Q: What surface of the target does the binder cover? The target is a phytocyanin domain-containing protein from the Closterium peracerosum-strigosum-littorale complex, and the binder is a helical minibinder of 82 residues.

Target sequence: MSLHRQTLLLCLTALALAAPLTAQAKTYYVGGGLKLTKRGTWSKKNLNPWGVGFQKRWSAPAEIKTGDQLVFIWNTKANVYQYNGGDEGDYDACLKNSERGTMLAPTSLFGRYTYKAEESCVTLFFASTVGCKKGLKFKTSVAC

Starting binder: QLSDEEVKEELIQVFEAAAKEHGVDSYGELREKVGAAGARKAVEKQLRKSKASGRLAAFVKSLLDDELQAFADSLLEKRRAA

Predicted starting complex, target first:
Amino acid sequence: MSLHRQTLLLCLTALALAAPLTAQAKTYYVGGGLKLTKRGTWSKKNLNPWGVGFQKRWSAPAEIKTGDQLVFIWNTKANVYQYNGGDEGDYDACLKNSERGTMLAPTSLFGRYTYKAEESCVTLFFASTVGCKKGLKFKTSVAC
Amino acid sequence: QLSDEEVKEELIQVFEAAAKEHGVDSYGELREKVGAAGARKAVEKQLRKSKASGRLAAFVKSLLDDELQAFADSLLEKRRAA
């Protein structure tokens, strides 16, 4: 047993413990308007909730990472619906089909829902079936 | 049995009453005056008076402090603009 092998193990262990701190999950507020400053205070910009017109001042990230979270907060009638990954045509057409997608949060006049990205190398398709044809939808990819 | 519109109105009134009890007009001002925990206690006090208190309390509890402030003040700002 060499001292070099024990030193190498300690370095690998330290790297492993440090990695979670550097890979801290990001939180994306769908529609924007909430963000934490470096001083731990919120931006003074208005909340831009999940609702028709939500992309006027916000664009979905092209890519997120496994462990990242999408937070939907709404104060107008909406739900959170996810199309299956192979059903981009259904997403494009705003089709409602219980066999081809999942109602993640039911229709209500206000609410909060958190989606956690758990599968890598996928495209996620979100909508509110109330308002989807008016553009209340977006897609994002989860990195490999 | 309250409709979703009536439940939302109750929630707006809860935020208004909590702010007014402390002599301010917004959740942000309330939070600055009495701190985040104090602001939640003021809201919880008003929630106990609401007919839909269980549903509203669950929703308010689901929000982080900064989310609650942003949500509450977006509703109060809309109310004043109407």

A: It covers a patch of strands and loops, including the target's Tyr29, Ile73, Asn75 and the stretch from Leu109 to Arg112, mainly using its first, fourth and fifth helices. Every structure and binding outcome here is computed, and none is measured.

Q: What happens with V7E/F59K in the binder?

A: Computed binding goes down sharply. Binder Val7 and Phe59 both rest against the target's Phe110, and the mutant cannot be placed reliably on the target. Charges are probably unwelcome around that greasy ring, though the two changes cannot be separated.

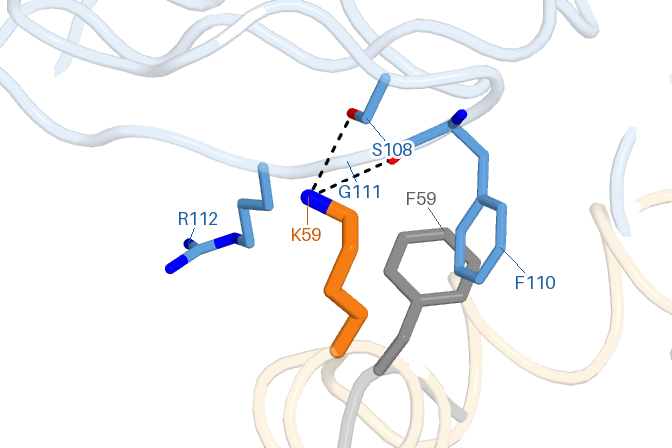
F59K is shown near target Phe110, Gly111 and Arg112, with the old side chain gray, the new one orange and target residues blue. These views use one predicted model apiece and draw its polar contacts as dashes; some don't hold up in repeat predictions, and the text doesn't count them.

Q: What about L63P?

A: Predicted binding is far weaker. Leu63, in the binder loop before helix 5, lies against target Arg112, and with proline no dependable complex emerges. Proline may both remove that contact and distort the loop.

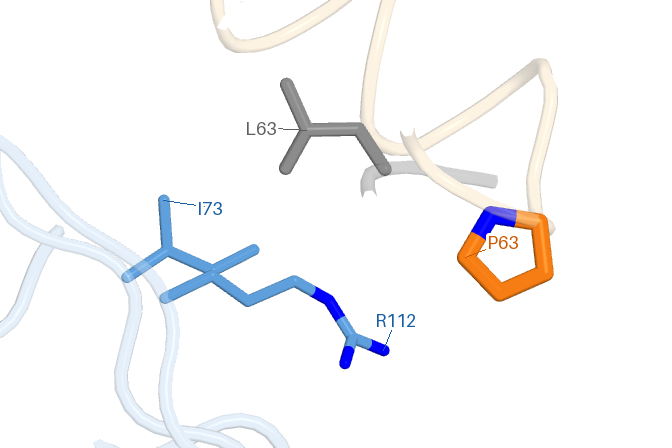
L63P is overlaid on the reference pose beside target Ile73 and Arg112.

Q: And S62Y?

A: It comes out far behind in the prediction. Ser62, on binder helix 4, only grazes target Arg112, and the mutant's placement is uncertain. There may be no room for a large ring here.

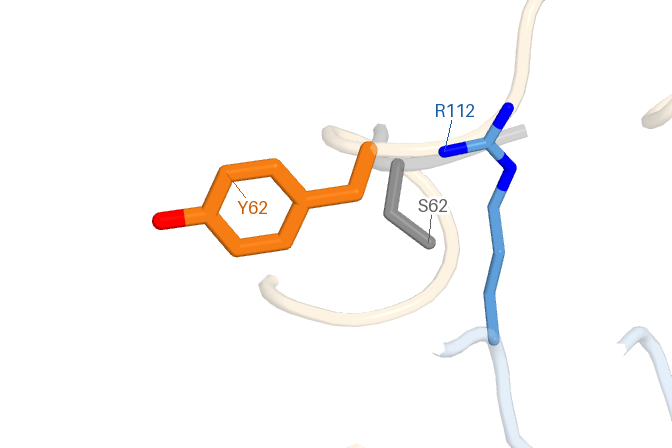
S62Y is shown next to target Arg112.

Q: How does F59Y fare?

A: It is expected to reduce affinity. The helix 4 ring still meets target Phe110 and Gly111 and gains a hydrogen bond to the backbone of target Trp74, while binder Val7 replaces Glu5 against target Leu109. The new bond may not repay the cost of taking a hydroxyl out of water.

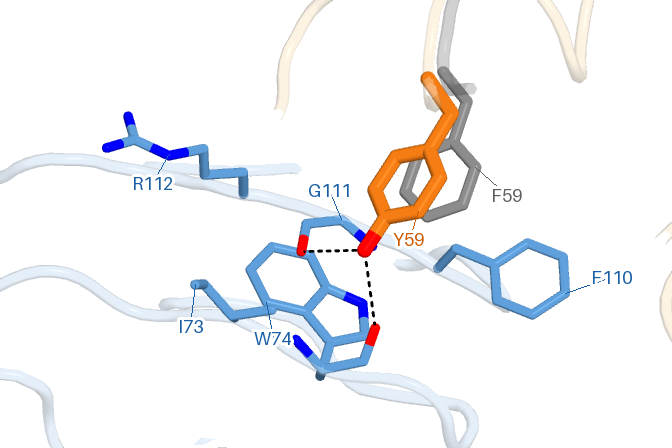
F59Y is shown with target Trp74, Phe110 and Gly111.

Q: What does A70G/S74N do?

A: Computed binding goes up, and this mutant becomes the reference. On binder helix 5, Asn74 keeps serine's hydrogen bond to target Asn75, adds one to the backbone of target Leu47 and meets target Pro49. Gly70 only brushes target Leu34, where alanine sat firmly. The amide's longer reach is a plausible cause, but neither change is tested alone.

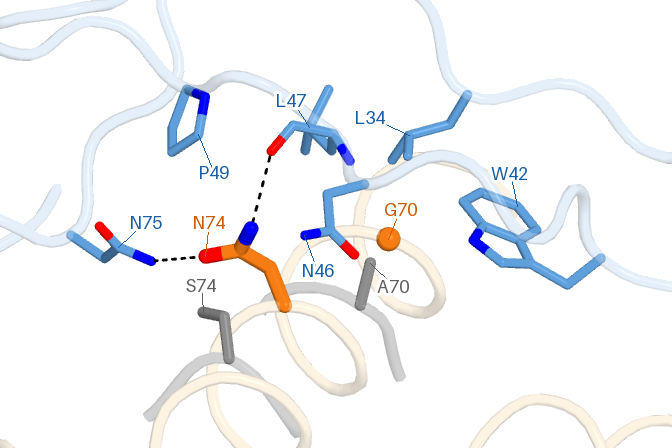
A70G/S74N is shown among target Leu34, Leu47, Pro49 and Asn75.

Q: What of V7F/R31E?

A: Predicted binding is weaker. Phe7 touches target Phe110 as valine does, position 31 on binder helix 2 has no lasting contact either way, and binder Gln69 leaves target Trp42. The larger ring finds no new partner, but either change could be responsible.

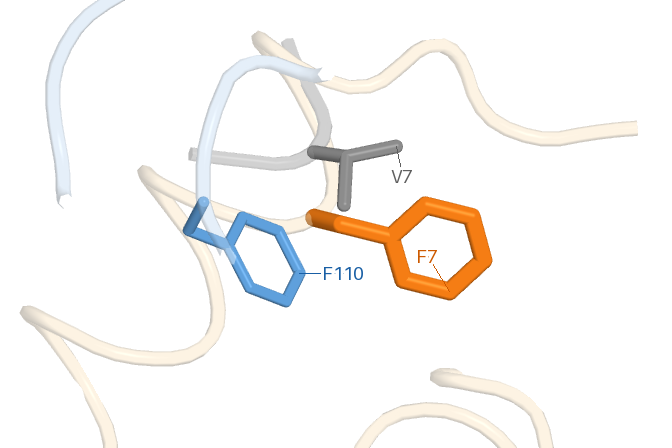
V7F is shown against target Phe110.

Q: And L64P?

A: It comes out behind in the prediction. The binder's loop residue Leu64 skims target Tyr29 and Arg112, and proline skims only the latter. Binder Gln69 shifts from target Trp42 to Leu36 and the Gly40 backbone, suggesting that a stiffer loop repositions helix 5.

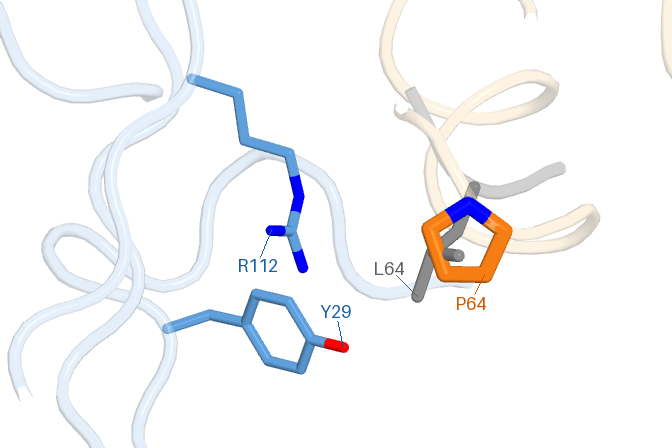
L64P is shown near target Tyr29 and Arg112.

Q: What follows from L63E/E67N?

A: Computed binding drops steeply, with no trustworthy arrangement of the pair. In the reference, binder Leu63 lies against target Ile73 and Arg112, while binder Glu67 hydrogen-bonds to target Tyr29 and forms a salt bridge with Arg112. Asparagine is shorter and neutral, and an acid at 63 apparently cannot stand in.

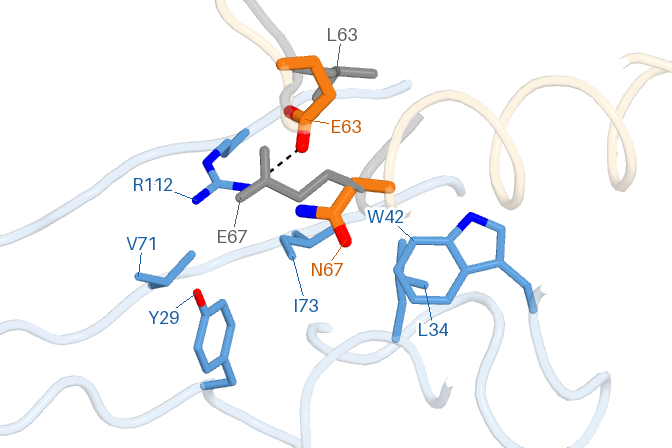
L63E/E67N is shown with target Tyr29, Ile73 and Arg112.

Q: How about Q69N?

A: The change is expected to reduce affinity. On binder helix 5, either amide leans on target Trp42, so the contacts do not explain the loss. Asparagine's poorer fit to helices may contribute.

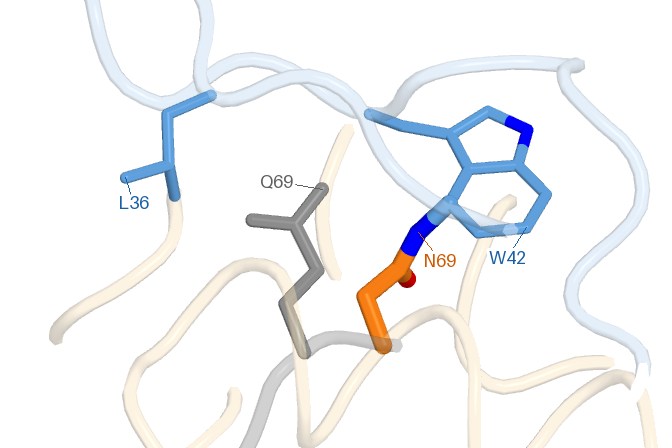
Q69N is shown beside target Leu36 and Trp42.

Q: What happens with F59L?

A: Predicted binding is weaker. Leucine still meets target Phe110 and Gly111, and binder Val7 picks up target Leu109. Taken with the tyrosine result, this suggests that the site prefers a flat, wholly nonpolar ring.

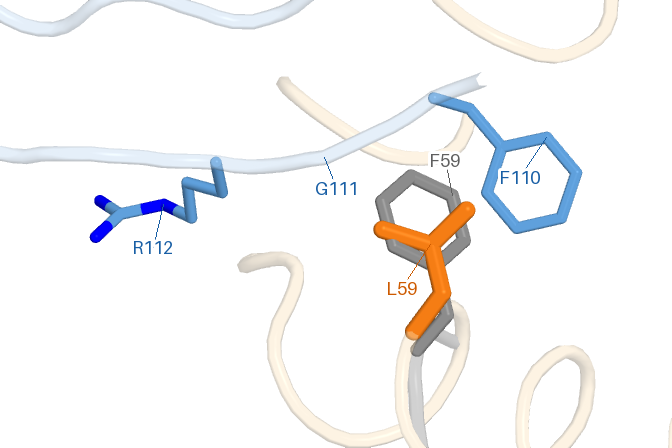
F59L is shown with target Phe110, Gly111 and Arg112.

Q: And F71Y/E77K?

A: Computed binding goes down. Phe71 on binder helix 5 touches target Asn75 and Phe110, whereas tyrosine trades Phe110 for Ile73. Binder Arg55 reaches Phe110, but binder Lys8 loses its hydrogen bond to the Asn75 backbone. Lys77 merely grazes target Asn46, where glutamate had no regular partner. A displaced ring is a plausible cause, though it is not isolated.

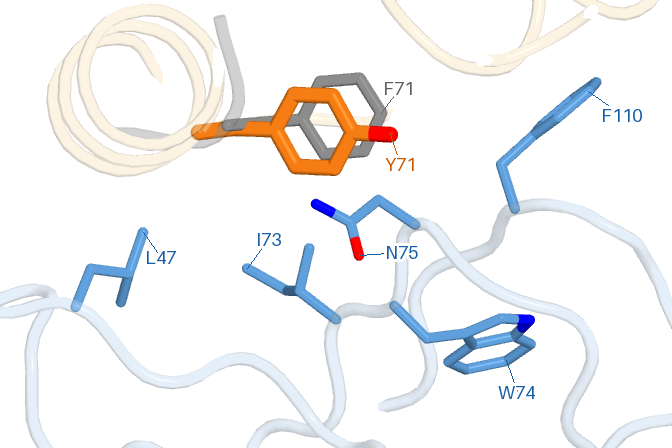
F71Y is shown among target Ile73, Asn75 and Phe110.

Q: What does D4F/F71V give?

A: Predicted binding is much weaker. Phe4 on binder helix 1 keeps aspartate's contact with target Leu109 and adds Thr76, but Val71 gives up target Asn75 and Phe110 and hardly reaches Ile73. Binder Lys8 again loses its backbone bond, and Gln69 leaves target Trp42. Valine probably leaves a hollow that the added ring elsewhere cannot offset.

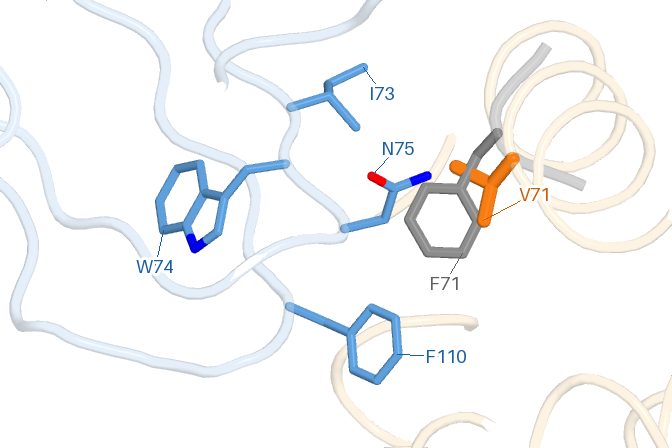
F71V is shown with target Ile73, Asn75 and Phe110.

Q: What about V7T?

A: Computed binding is essentially unchanged, and the reference keeps valine. Threonine has a similar branched shape and preserves the contact with target Phe110, so a small polar group seems tolerable here.

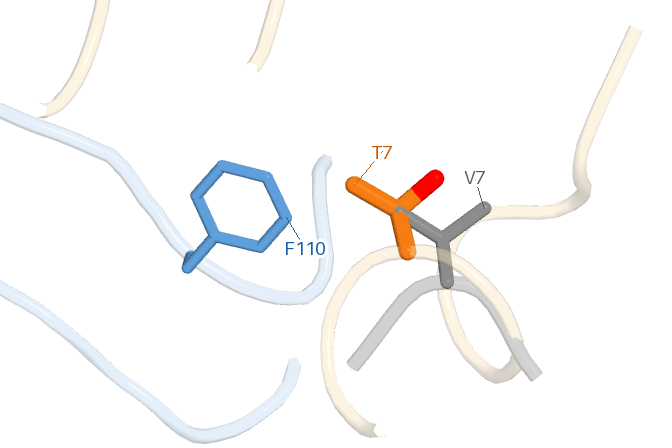
V7T is shown next to target Phe110.

Q: And V14A?

A: It comes out ahead in the prediction and is carried forward. Neither valine nor alanine at this spot on binder helix 1 holds a contact with the target, so the interface offers no explanation. Alanine may suit the helix or the binder's internal fit better.

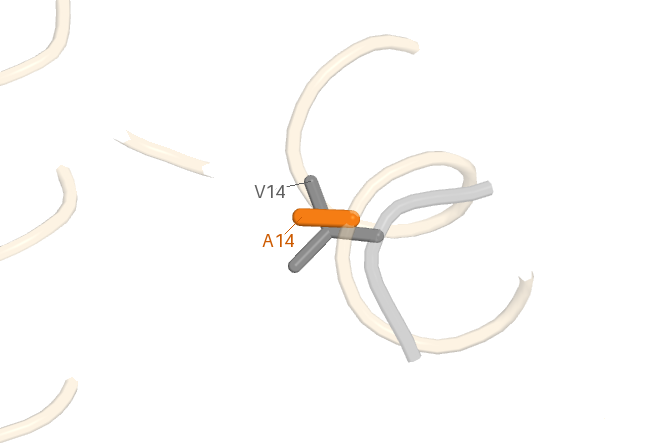
V14A is shown with no target residue close enough to draw.

Q: How does Q69D/G70A fare?

A: It is expected to reduce affinity greatly. Binder Asp69 loses glutamine's contact with target Trp42, and binder Asp66 leaves target Leu36, although the restored Ala70 settles against target Leu34 and Leu47 and binder Leu63 gains target Ile73. A short acid may suit this hydrophobic area poorly, or the methyl may hold helix 5 away.

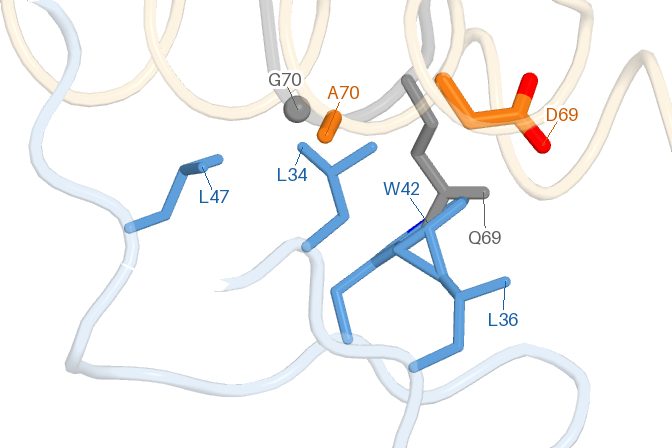
Q69D/G70A is shown near target Leu34, Leu36, Trp42 and Leu47.

Q: What happens with F59Y/K78E?

A: Computed binding goes down a long way. Tyr59 keeps its neighbors and now hydrogen-bonds to the backbone of target Gly111. On binder helix 5, Glu78 loses lysine's hydrogen bond to target Asn75. F59Y alone loses less, hinting that K78E adds harm, but that comparison involves an earlier reference.

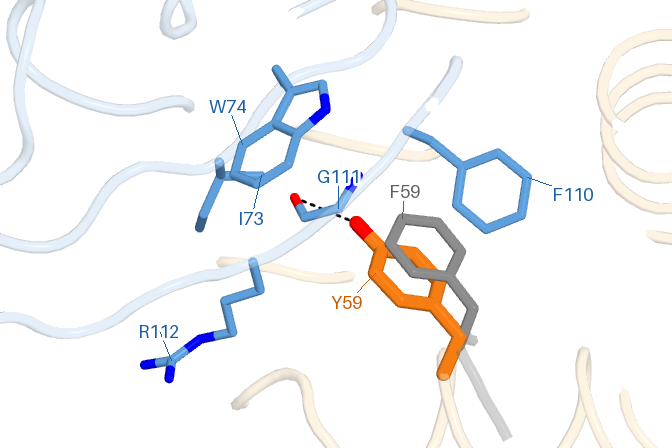
F59Y is shown beside target Trp74, Phe110 and Gly111.

Q: And L56Q/E67L?

A: The mutant comes out far behind in the prediction, without a credible docked position. Leu56 on binder helix 4 normally touches target Phe110, and glutamine makes that spot polar. Leucine at 67 can form neither the hydrogen bond to target Tyr29 nor the salt bridge to Arg112. Either loss could matter.

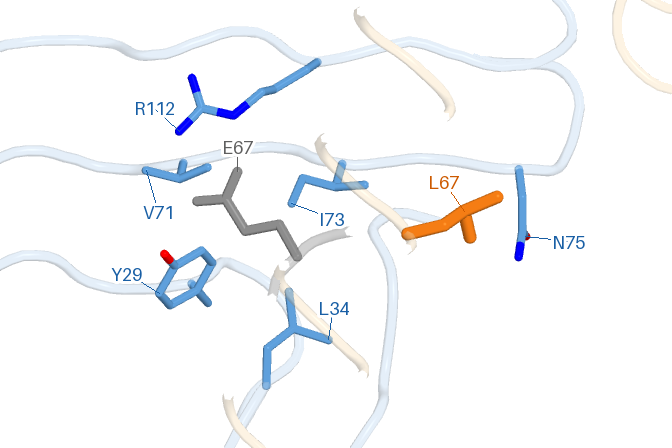
E67L is overlaid on the reference pose near target Tyr29, Ile73 and Arg112.

Q: What of E67D/F71K?

A: Predicted binding is far weaker, and the binder's position is again unresolved. Aspartate keeps the charge but may fall short of target Tyr29 and Arg112, while lysine puts a charge where a ring met target Phe110. Their separate effects are unknown.

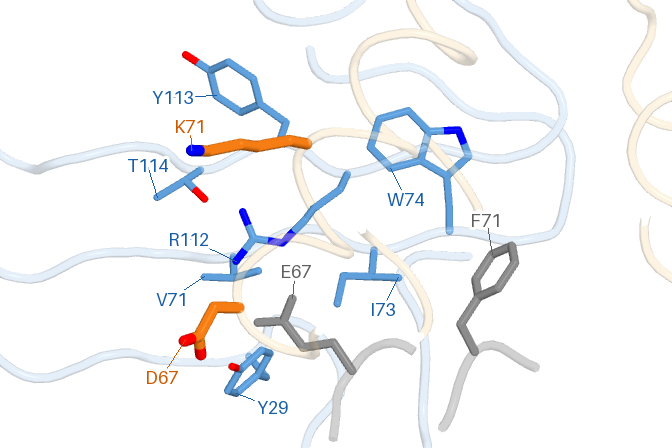
E67D/F71K is overlaid on the reference pose with target Tyr29, Ile73 and Arg112.

Q: What does L64T/Q69V do?

A: It is expected to enhance affinity and becomes the reference. Thr64 gives up leucine's faint touch on target Tyr29, while Val69 meets target Leu36 and Thr41 instead of Trp42. Binder Arg31 gains a hydrogen bond to the backbone of target Gly40, binder Glu32 forms a salt bridge with target Arg39, and binder Leu63 reaches target Ile73. The pair may seat helix 2 closer to that target loop, though neither change can be credited alone.

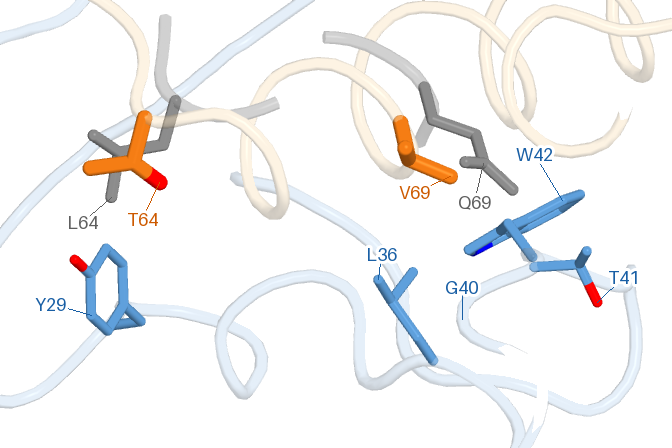
L64T/Q69V is shown with target Tyr29, Leu36, Thr41 and Trp42.

Q: Which design is best overall?

A: The one carrying V14A/L64T/Q69V/A70G/S74N. Its predicted binding is far stronger than the starting design's, and its interface is modelled with confidence.

Final binder: QLSDEEVKEELIQAFEAAAKEHGVDSYGELREKVGAAGARKAVEKQLRKSKASGRLAAFVKSLTDDELVGFADNLLEKRRAA

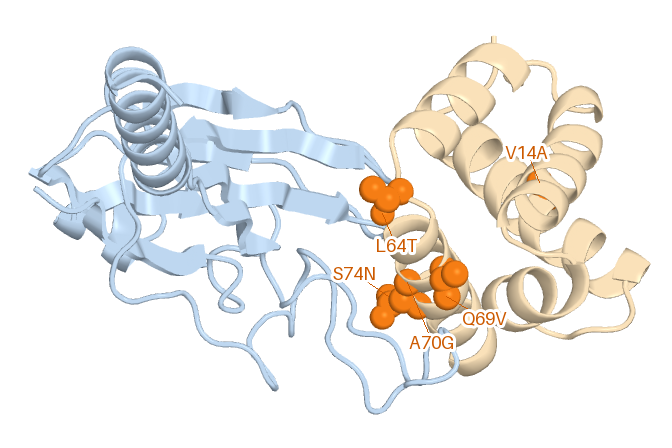
The final complex is shown with the target pale blue, the binder pale orange and side chains that differ from the start as orange spheres.

Q: What does this target want from a binder?

A: The predictions favor a nonpolar cradle for target Phe110, built from binder Phe59 and Phe71 with Leu11, Leu56 and a compact valine or threonine at 7. Beside it, they favor binder Leu63 against target Ile73 and Arg112, and the long acid Glu67 reaching Tyr29 and Arg112, although Glu67 is only ever changed alongside another residue.

Around target Asn75, they favor hydrogen-bonding side chains, namely binder Lys8, Asn74 and Lys78, with Asn74 accompanied by Gly70. Toward target Leu36 and Arg39, the favored arrangement has binder Val69 with Thr64, and Arg31 and Glu32 supplying polar contacts. Away from the interface, alanine is preferred at 14.

They disfavor proline at binder positions 63 and 64, a bulky ring at 62, tyrosine or leucine at 59, and short polar side chains at 69. On the evidence of paired changes, they also argue against replacing Phe71 or Glu67 and against putting charges at 7, 59 or 71 in the cradle around target Phe110.